Mutations of a minibinder against a GreA/GreB C-terminal domain-containing protein

The target was a protein from Actinomycetes that contains the C-terminal domain of the GreA/GreB transcription elongation factors. Its binding site combined acidic loops with a nonpolar patch formed by strand, loop and helix residues. All structures and contacts described here were predicted, and each binding outcome was computed from those structures rather than measured.

Target sequence: MTTESVWMTPAALERLEAELAELSRPGRTLTDTEQARATELRAIVRNAEVGLKPDDGLVEPGMRITVRFDDDAEPTSFLLGSRELADLDTSVDLDVYSPTSPLGAAITGHYVGDTVTYQAPNRAVQVTVLEAVPFG

Starting design, 94 residues: SAEREFREGVLRMIFENEPPEEHVELLAELDYDAWQYLKVLVNRYRQKMEAKRRRVEESGGDLERDLREYRRKLEGELADKIRALYEVVREKSQ

The two are predicted to dock like this:
Amino acid sequence: MTTESVWMTPAALERLEAELAELSRPGRTLTDTEQARATELRAIVRNAEVGLKPDDGLVEPGMRITVRFDDDAEPTSFLLGSRELADLDTSVDLDVYSPTSPLGAAITGHYVGDTVTYQAPNRAVQVTVLEAVPFG
Amino acid sequence: SAEREFREGVLRMIFENEPPEEHVELLAELDYDAWQYLKVLVNRYRQKMEAKRRRVEESGGDLERDLREYRRKLEGELADKIRALYEVVREKSQ
Repeated sequence: MTTESVWMTPAALERLEAELAELSRPGRTLTDTEQARATELRAIVRNAEVGLKPDDGLVEPGMRITVRFDDDAEPTSFLLGSRELADLDTSVDLDVYSPTSPLGAAITGHYVGDTVTYQAPNRAVQVTVLEAVPFG
Repeated sequence: SAEREFREGVLRMIFENEPPEEHVELLAELDYDAWQYLKVLVNRYRQKMEAKRRRVEESGGDLERDLREYRRKLEGELADKIRALYEVVREKSQ
């Protein structure tokens, strides 16, 4: 069945569904590339997870995260999620980091209050999670 | 120099809000992890400038002068970080 869900905004899902509907329009003959895209879209839409995440302080995709780097007195905020999917929603006005990026991987699965290590070119940097709240 | 050009490119991304996508030559020299670090660095310092702008506007200060002074402070903070990133680029291109 579904092996892994992918969080996205409702607007992003609507954009993907519209593209799939256009490729699936009756009487349309698809190129090989378009057929591959339609297959890809069906998988994405099937595995899509939309809506607010639980407000439980867990760092996961779909959360607005605020961290403090140990070399910085000012906090930094961002959306944890797919940049490509966030770009489909023009109302998203946050920087977006992937859970597979060095920073995203370091903090994913942690909770508010945790301190983790993030690798910078010149040293390991400690990062403290200050907020993790549902985005939406 | 190549280092100076690299530093100036990063500074334009931060302080002049140039999209990283428009810095194709700089980006082509970065592996995934270095690119992700650069992206985080740019976003951190853009947020610092935005927060400072809000504080100056709220206090009624001289926006142009105060932001210019703050930018110079941030450029000082960034110098070692940009140099460290450039050294990673230089090592991989050899």

The starting binder met the target mainly through helix 3, with further contacts from helix 4. Each trial made one mutation in the best design so far.

In trial 1, R44N was predicted to bind far worse than the starting design. Binder Arg44, on helix 3, had formed salt bridges with target Asp71 and Asp72 while lying against Phe69 and Thr76. The variant could not be placed reliably on the target, probably because asparagine has neither the charge nor the reach of arginine. Arg44 was retained.

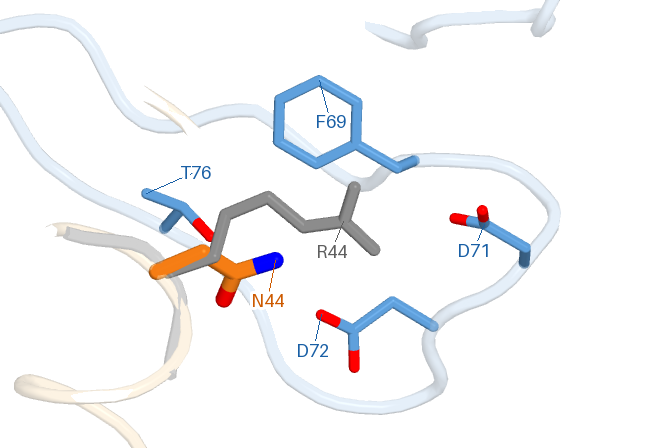
R44N laid onto the earlier design's pose, with the old side chain in gray, the new one in orange, and target Phe69, Asp71, Asp72 and Thr76 in blue. Each close-up shows one of several predicted models, with close polar atoms joined by dashes; only those that persist from model to model count as bonds in the text.

The V40L variant of trial 2 was expected to associate less readily than the starting design. Binder Val40, on helix 3, sat among target Phe69, Tyr97 and Leu103. Leucine kept these contacts and reached target Tyr118, but binder Lys39 lost its contact with Tyr97. The larger side chain may have crowded a space that valine already filled, and it was not kept.

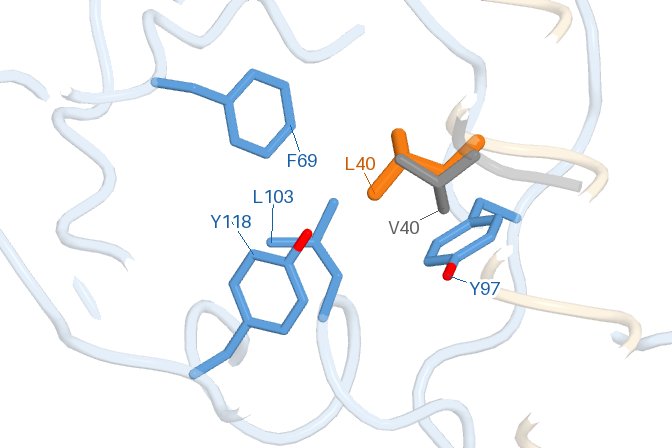
V40L with target Phe69, Tyr97, Leu103 and Tyr118.

In trial 3, the computed effect of N43R on binding was strongly unfavorable. Binder Asn43, on helix 3, had rested against target Asp95 and Tyr97, hydrogen bonding to the tyrosine. With arginine, no dependable binding arrangement emerged, which suggested that size and bonding geometry mattered more here than a charge opposite the aspartate. Asn43 stayed.

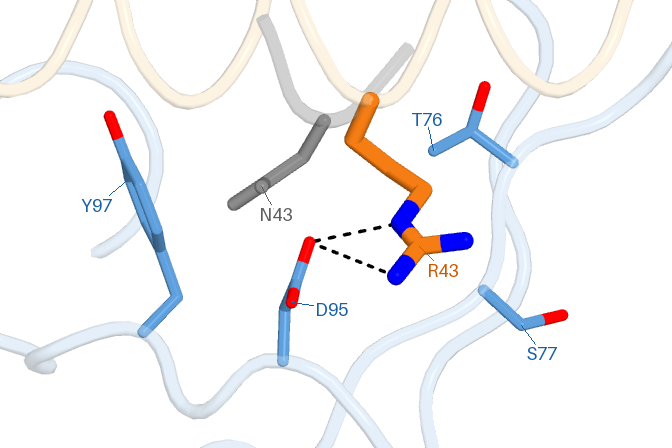
N43R with target Thr76, Ser77, Asp95 and Tyr97.

Under A51R, in trial 4, the predicted affinity rose. Binder Ala51, on helix 3, had only grazed target Glu74. Arginine lay along that glutamate, formed a salt bridge with it and hydrogen bonded to the backbone of target Pro75. Binder Lys48 also gained a salt bridge to Glu74, and binder Asn43 a hydrogen bond to the backbone of target Ser77. A long, positive side chain appeared to suit this acidic loop, and A51R was carried forward.

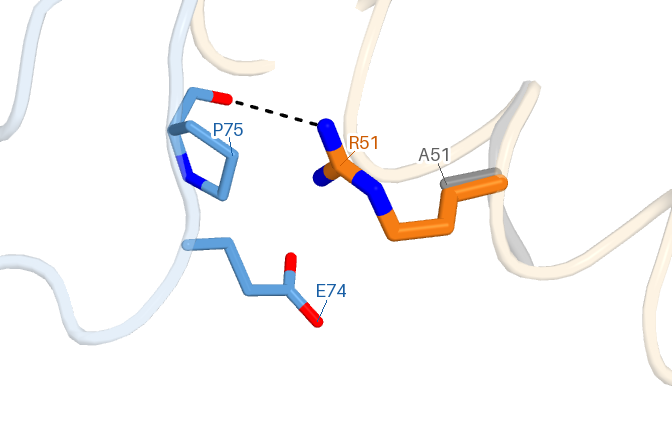
A51R with target Glu74 and Pro75.

Relative to the best design so far, Q36E in trial 5 was predicted to bind better. Binder Gln36, on helix 3, had lain against target Ser101 and Pro102. Glutamate, which has nearly the same shape, preserved both contacts and added a salt bridge with target Arg83, the likely source of the gain. Q36E was carried forward with A51R.

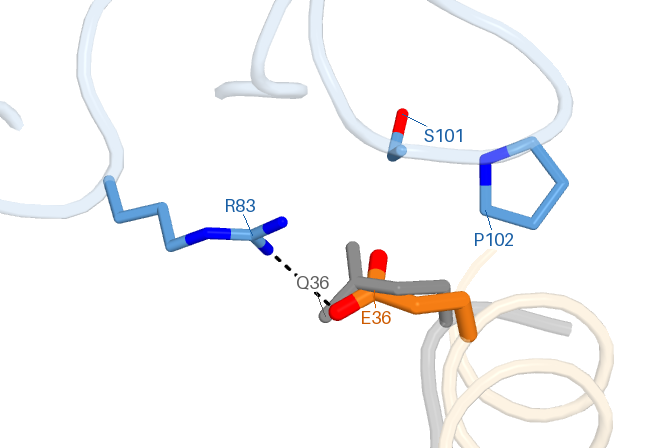
Q36E with target Arg83, Ser101 and Pro102.

The K39R variant of trial 6 was modelled as associating less readily than the best design so far. Binder Lys39, on helix 3, had only brushed target Asp95 and Tyr97. Arginine hydrogen bonded to the backbone of target Val96, and binder Tyr32 gained hydrogen bonds to target Thr100 and Ser101. However, the new side chain also pressed against target Arg83, where repulsion between like charges may have outweighed those gains. Lys39 was retained.

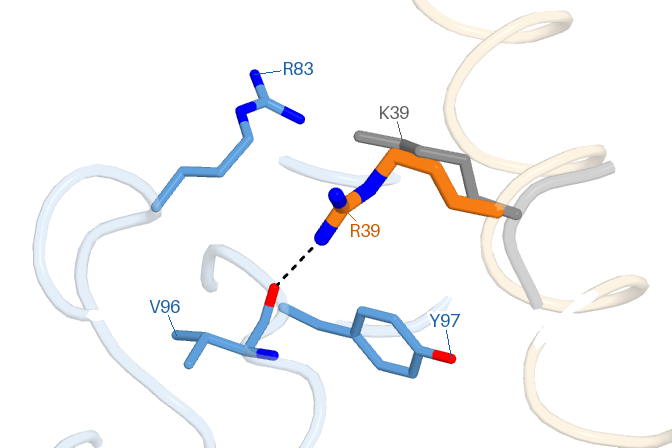
K39R with target Arg83, Val96 and Tyr97.

In trial 7, L85F had an unfavorable predicted effect on binding. At this helix 4 position, both leucine and phenylalanine rested on target Pro121, so the ring found no new partner. Elsewhere, binder Gln47 gained a hydrogen bond to target Asp95, while binder Asn43 lost its bond to target Ser77. This exchange did not clearly explain the result. Leu85 stayed.

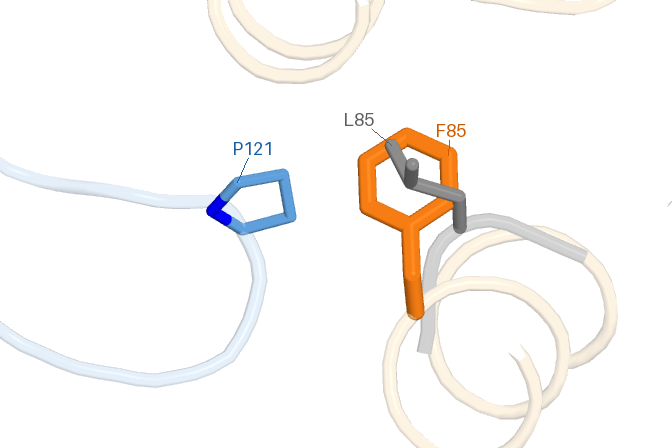
L85F with target Pro121.

With Q47L, in trial 8, the computed affinity fell. Binder Gln47, on helix 3, had contacted target Thr76 and hydrogen bonded to the backbone of Ser77. Leucine, whose side chain cannot form such a bond, made only a glancing contact with target Pro75. The links from binder Asn43 to target Ser77 and from binder Lys48 to target Glu74 also disappeared. The loss of polar contacts plausibly accounted for the decline, and the mutation was dropped.

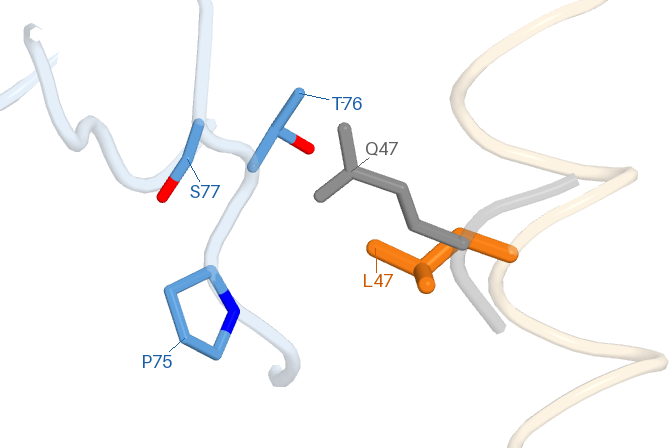
Q47L with target Pro75, Thr76 and Ser77.

In trial 9, Q47Y was predicted to bind far worse than the best design so far. Tyrosine lay against target Pro75 and Thr76 but made no hydrogen bond to Ser77, and binder Asn43 and Lys48 lost the same links as with leucine. The bulky ring may have held its hydroxyl too far out to replace the glutamine amide. It was not kept.

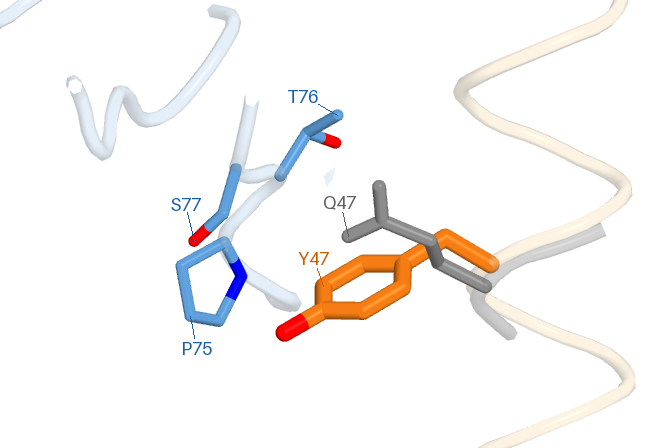
Q47Y with target Pro75, Thr76 and Ser77.

The K48G variant of trial 10 was expected to associate much less readily than the best design so far. Binder Lys48 had formed salt bridges with target Asp72 and Glu74, whereas glycine made no consistent contact. Besides removing the charge, glycine may have loosened helix 3 through its flexible backbone. Lys48 was retained.

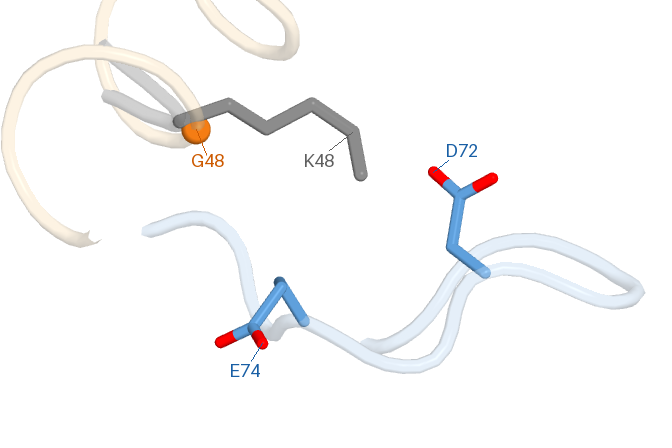
K48G with target Asp72 and Glu74.

In trial 11, the modelled effect of K39F on binding was unfavorable. Phenylalanine settled against target Tyr97, which lysine had only skimmed. Binder Gln47 gained a hydrogen bond to target Asp95, but binder Asn43 lost its bonds to target Tyr97 and Ser77. As with arginine, closer contact from position 39 seemed to carry a cost nearby. Lys39 stayed.

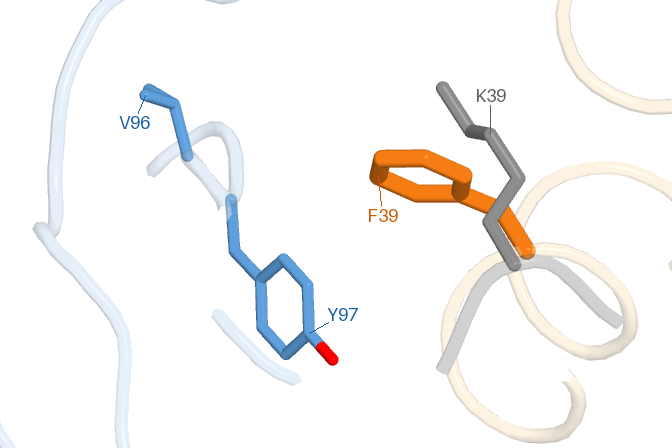
K39F with target Val96 and Tyr97.

Under K81M, in trial 12, the predicted affinity dropped sharply. Binder Lys81, on helix 4, had formed a salt bridge with target Asp71, while the uncharged methionine scarcely reached target Arg123. Binder Arg44 switched from target Asp71 to Asp70 and left Thr76, and binder Lys48 lost its bridge to target Glu74. Lys81, which was retained, may therefore have helped align the binder along the acidic loop.

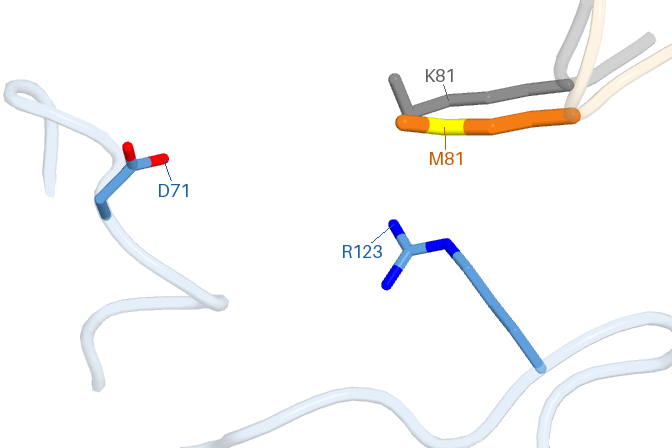
K81M with target Asp71 and Arg123.

Relative to the best design so far, Q47H in trial 13 was predicted to bind better. Histidine exchanged the glutamine's contacts with target Thr76 and Ser77 for a hydrogen bond to Asp95. Binder Val40, Asn43 and Arg44 lost contacts with target Phe69, Ser77 and Thr76, respectively, so the contacts explained the gain only in part. Unlike leucine and tyrosine, however, histidine made a hydrogen bond and preserved the bridge from binder Lys48 to target Glu74, suggesting that a moderately sized polar group fitted here. Q47H was carried forward.

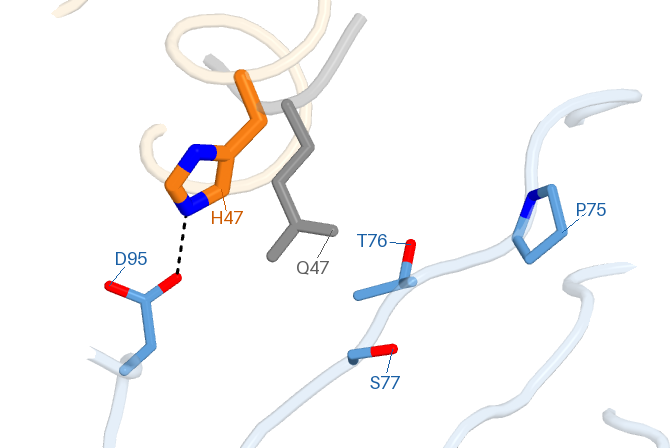
Q47H with target Pro75, Thr76, Ser77 and Asp95.

The E36Q variant of trial 14 was predicted to associate less readily than the best design so far. Restoring glutamine removed the salt bridge with target Arg83, kept the contact with Ser101 and added one with Pro102. Binder Tyr32 also gained contacts with target Thr100 and Ser101, but these apparently did not make up for the charge pair, consistent with trial 5. Glu36 was retained.

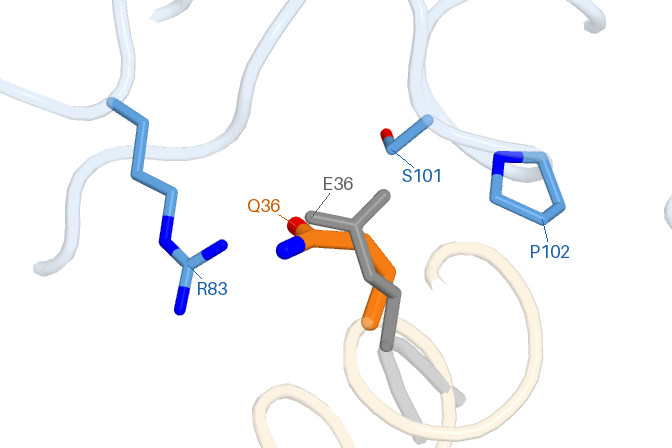
E36Q with target Arg83, Ser101 and Pro102.

In trial 15, R44E had a strongly unfavorable computed effect on binding. Binder Arg44 had touched target Phe69 and paired with Asp71 and Asp72, and the variant's position on the target was uncertain. Glutamate would probably be repelled by those aspartates, although the result with neutral asparagine suggested that losing arginine was damaging in itself. Arg44 stayed.

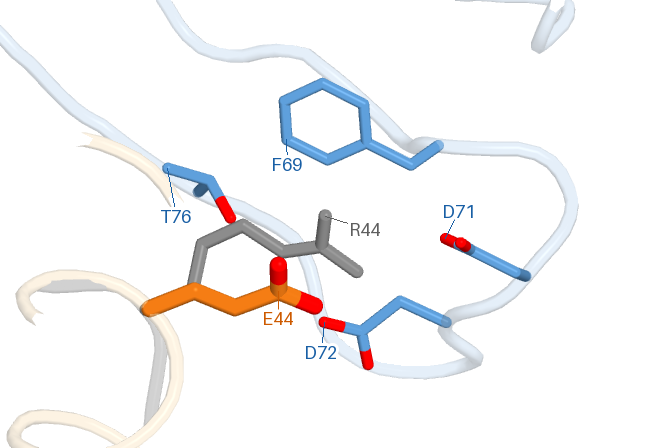
R44E laid onto the earlier design's pose, with target Phe69, Asp71, Asp72 and Thr76.

With E36M, in trial 16, the expected affinity decreased. Methionine lay against target Ser101 and Pro102 but could not reproduce the glutamate's salt bridge with Arg83, which instead hydrogen bonded to binder Tyr32. Both neutral residues tried at this position thus pointed to the value of a negative charge, and Glu36 was kept.

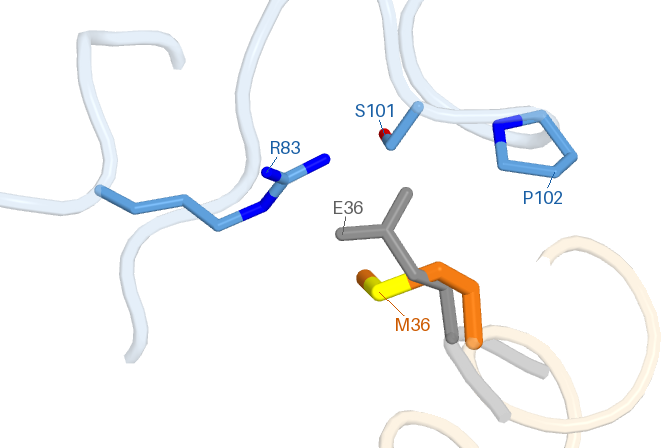
E36M with target Arg83, Ser101 and Pro102.

In trial 17, Y37V was predicted to bind far worse than the best design so far. Binder Tyr37, on helix 3, had covered target Tyr118, Ala120 and Pro121. Valine kept the last two and touched target Pro102 but no longer reached Tyr118, and binder Lys48 lost its bridge to target Glu74. The small, branched side chain probably could not replace the broad aromatic surface. Tyr37 was retained.

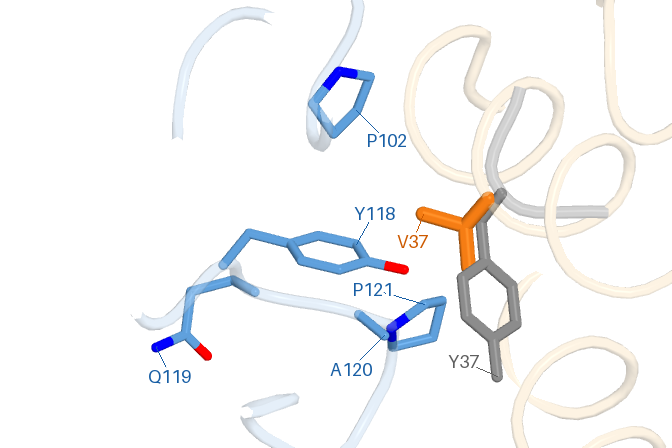
Y37V with target Pro102, Tyr118, Gln119, Ala120 and Pro121.

The best design overall carried Q36E, Q47H and A51R. It was predicted to bind far better than the starting design, and its interface was modelled with confidence.

Final design: SAEREFREGVLRMIFENEPPEEHVELLAELDYDAWEYLKVLVNRYRHKMERKRRRVEESGGDLERDLREYRRKLEGELADKIRALYEVVREKSQ

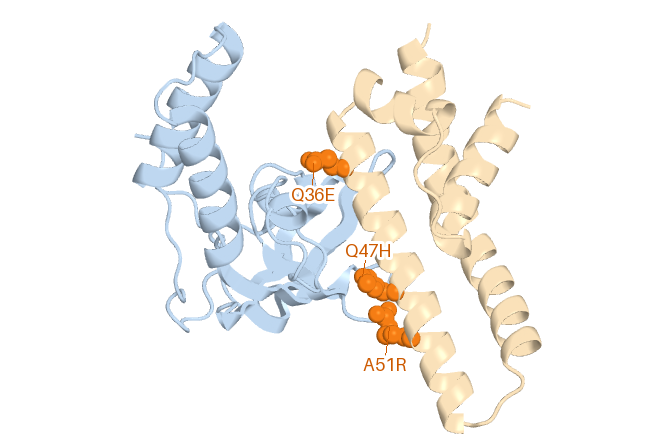
The final complex, with the target in pale blue, the binder in pale orange and the side chains changed by Q36E, Q47H and A51R as orange spheres.

Taken together, the predictions favored long, positive side chains facing the target's acidic loop of Asp71, Asp72 and Glu74. These were supplied by binder Arg44, Lys48, Arg51 and Lys81, along with Arg55, which was not varied. Opposite target Arg83, they favored a negative charge at binder position 36. The nonpolar patch was best served by an aromatic ring at binder position 37, against target Tyr118 and Pro121, and a compact valine at position 40, against target Tyr97 and Leu103. Binder Asn43 and His47 provided moderately sized hydrogen bonding partners for target Tyr97 and Asp95. The predictions disfavored removing or reversing the paired charges, placing arginine beside target Arg83, shrinking binder Tyr37, and using leucine or tyrosine at binder position 47. They also disfavored the larger side chains tried at binder positions 39, 40, 43 and 85, even where these added contacts.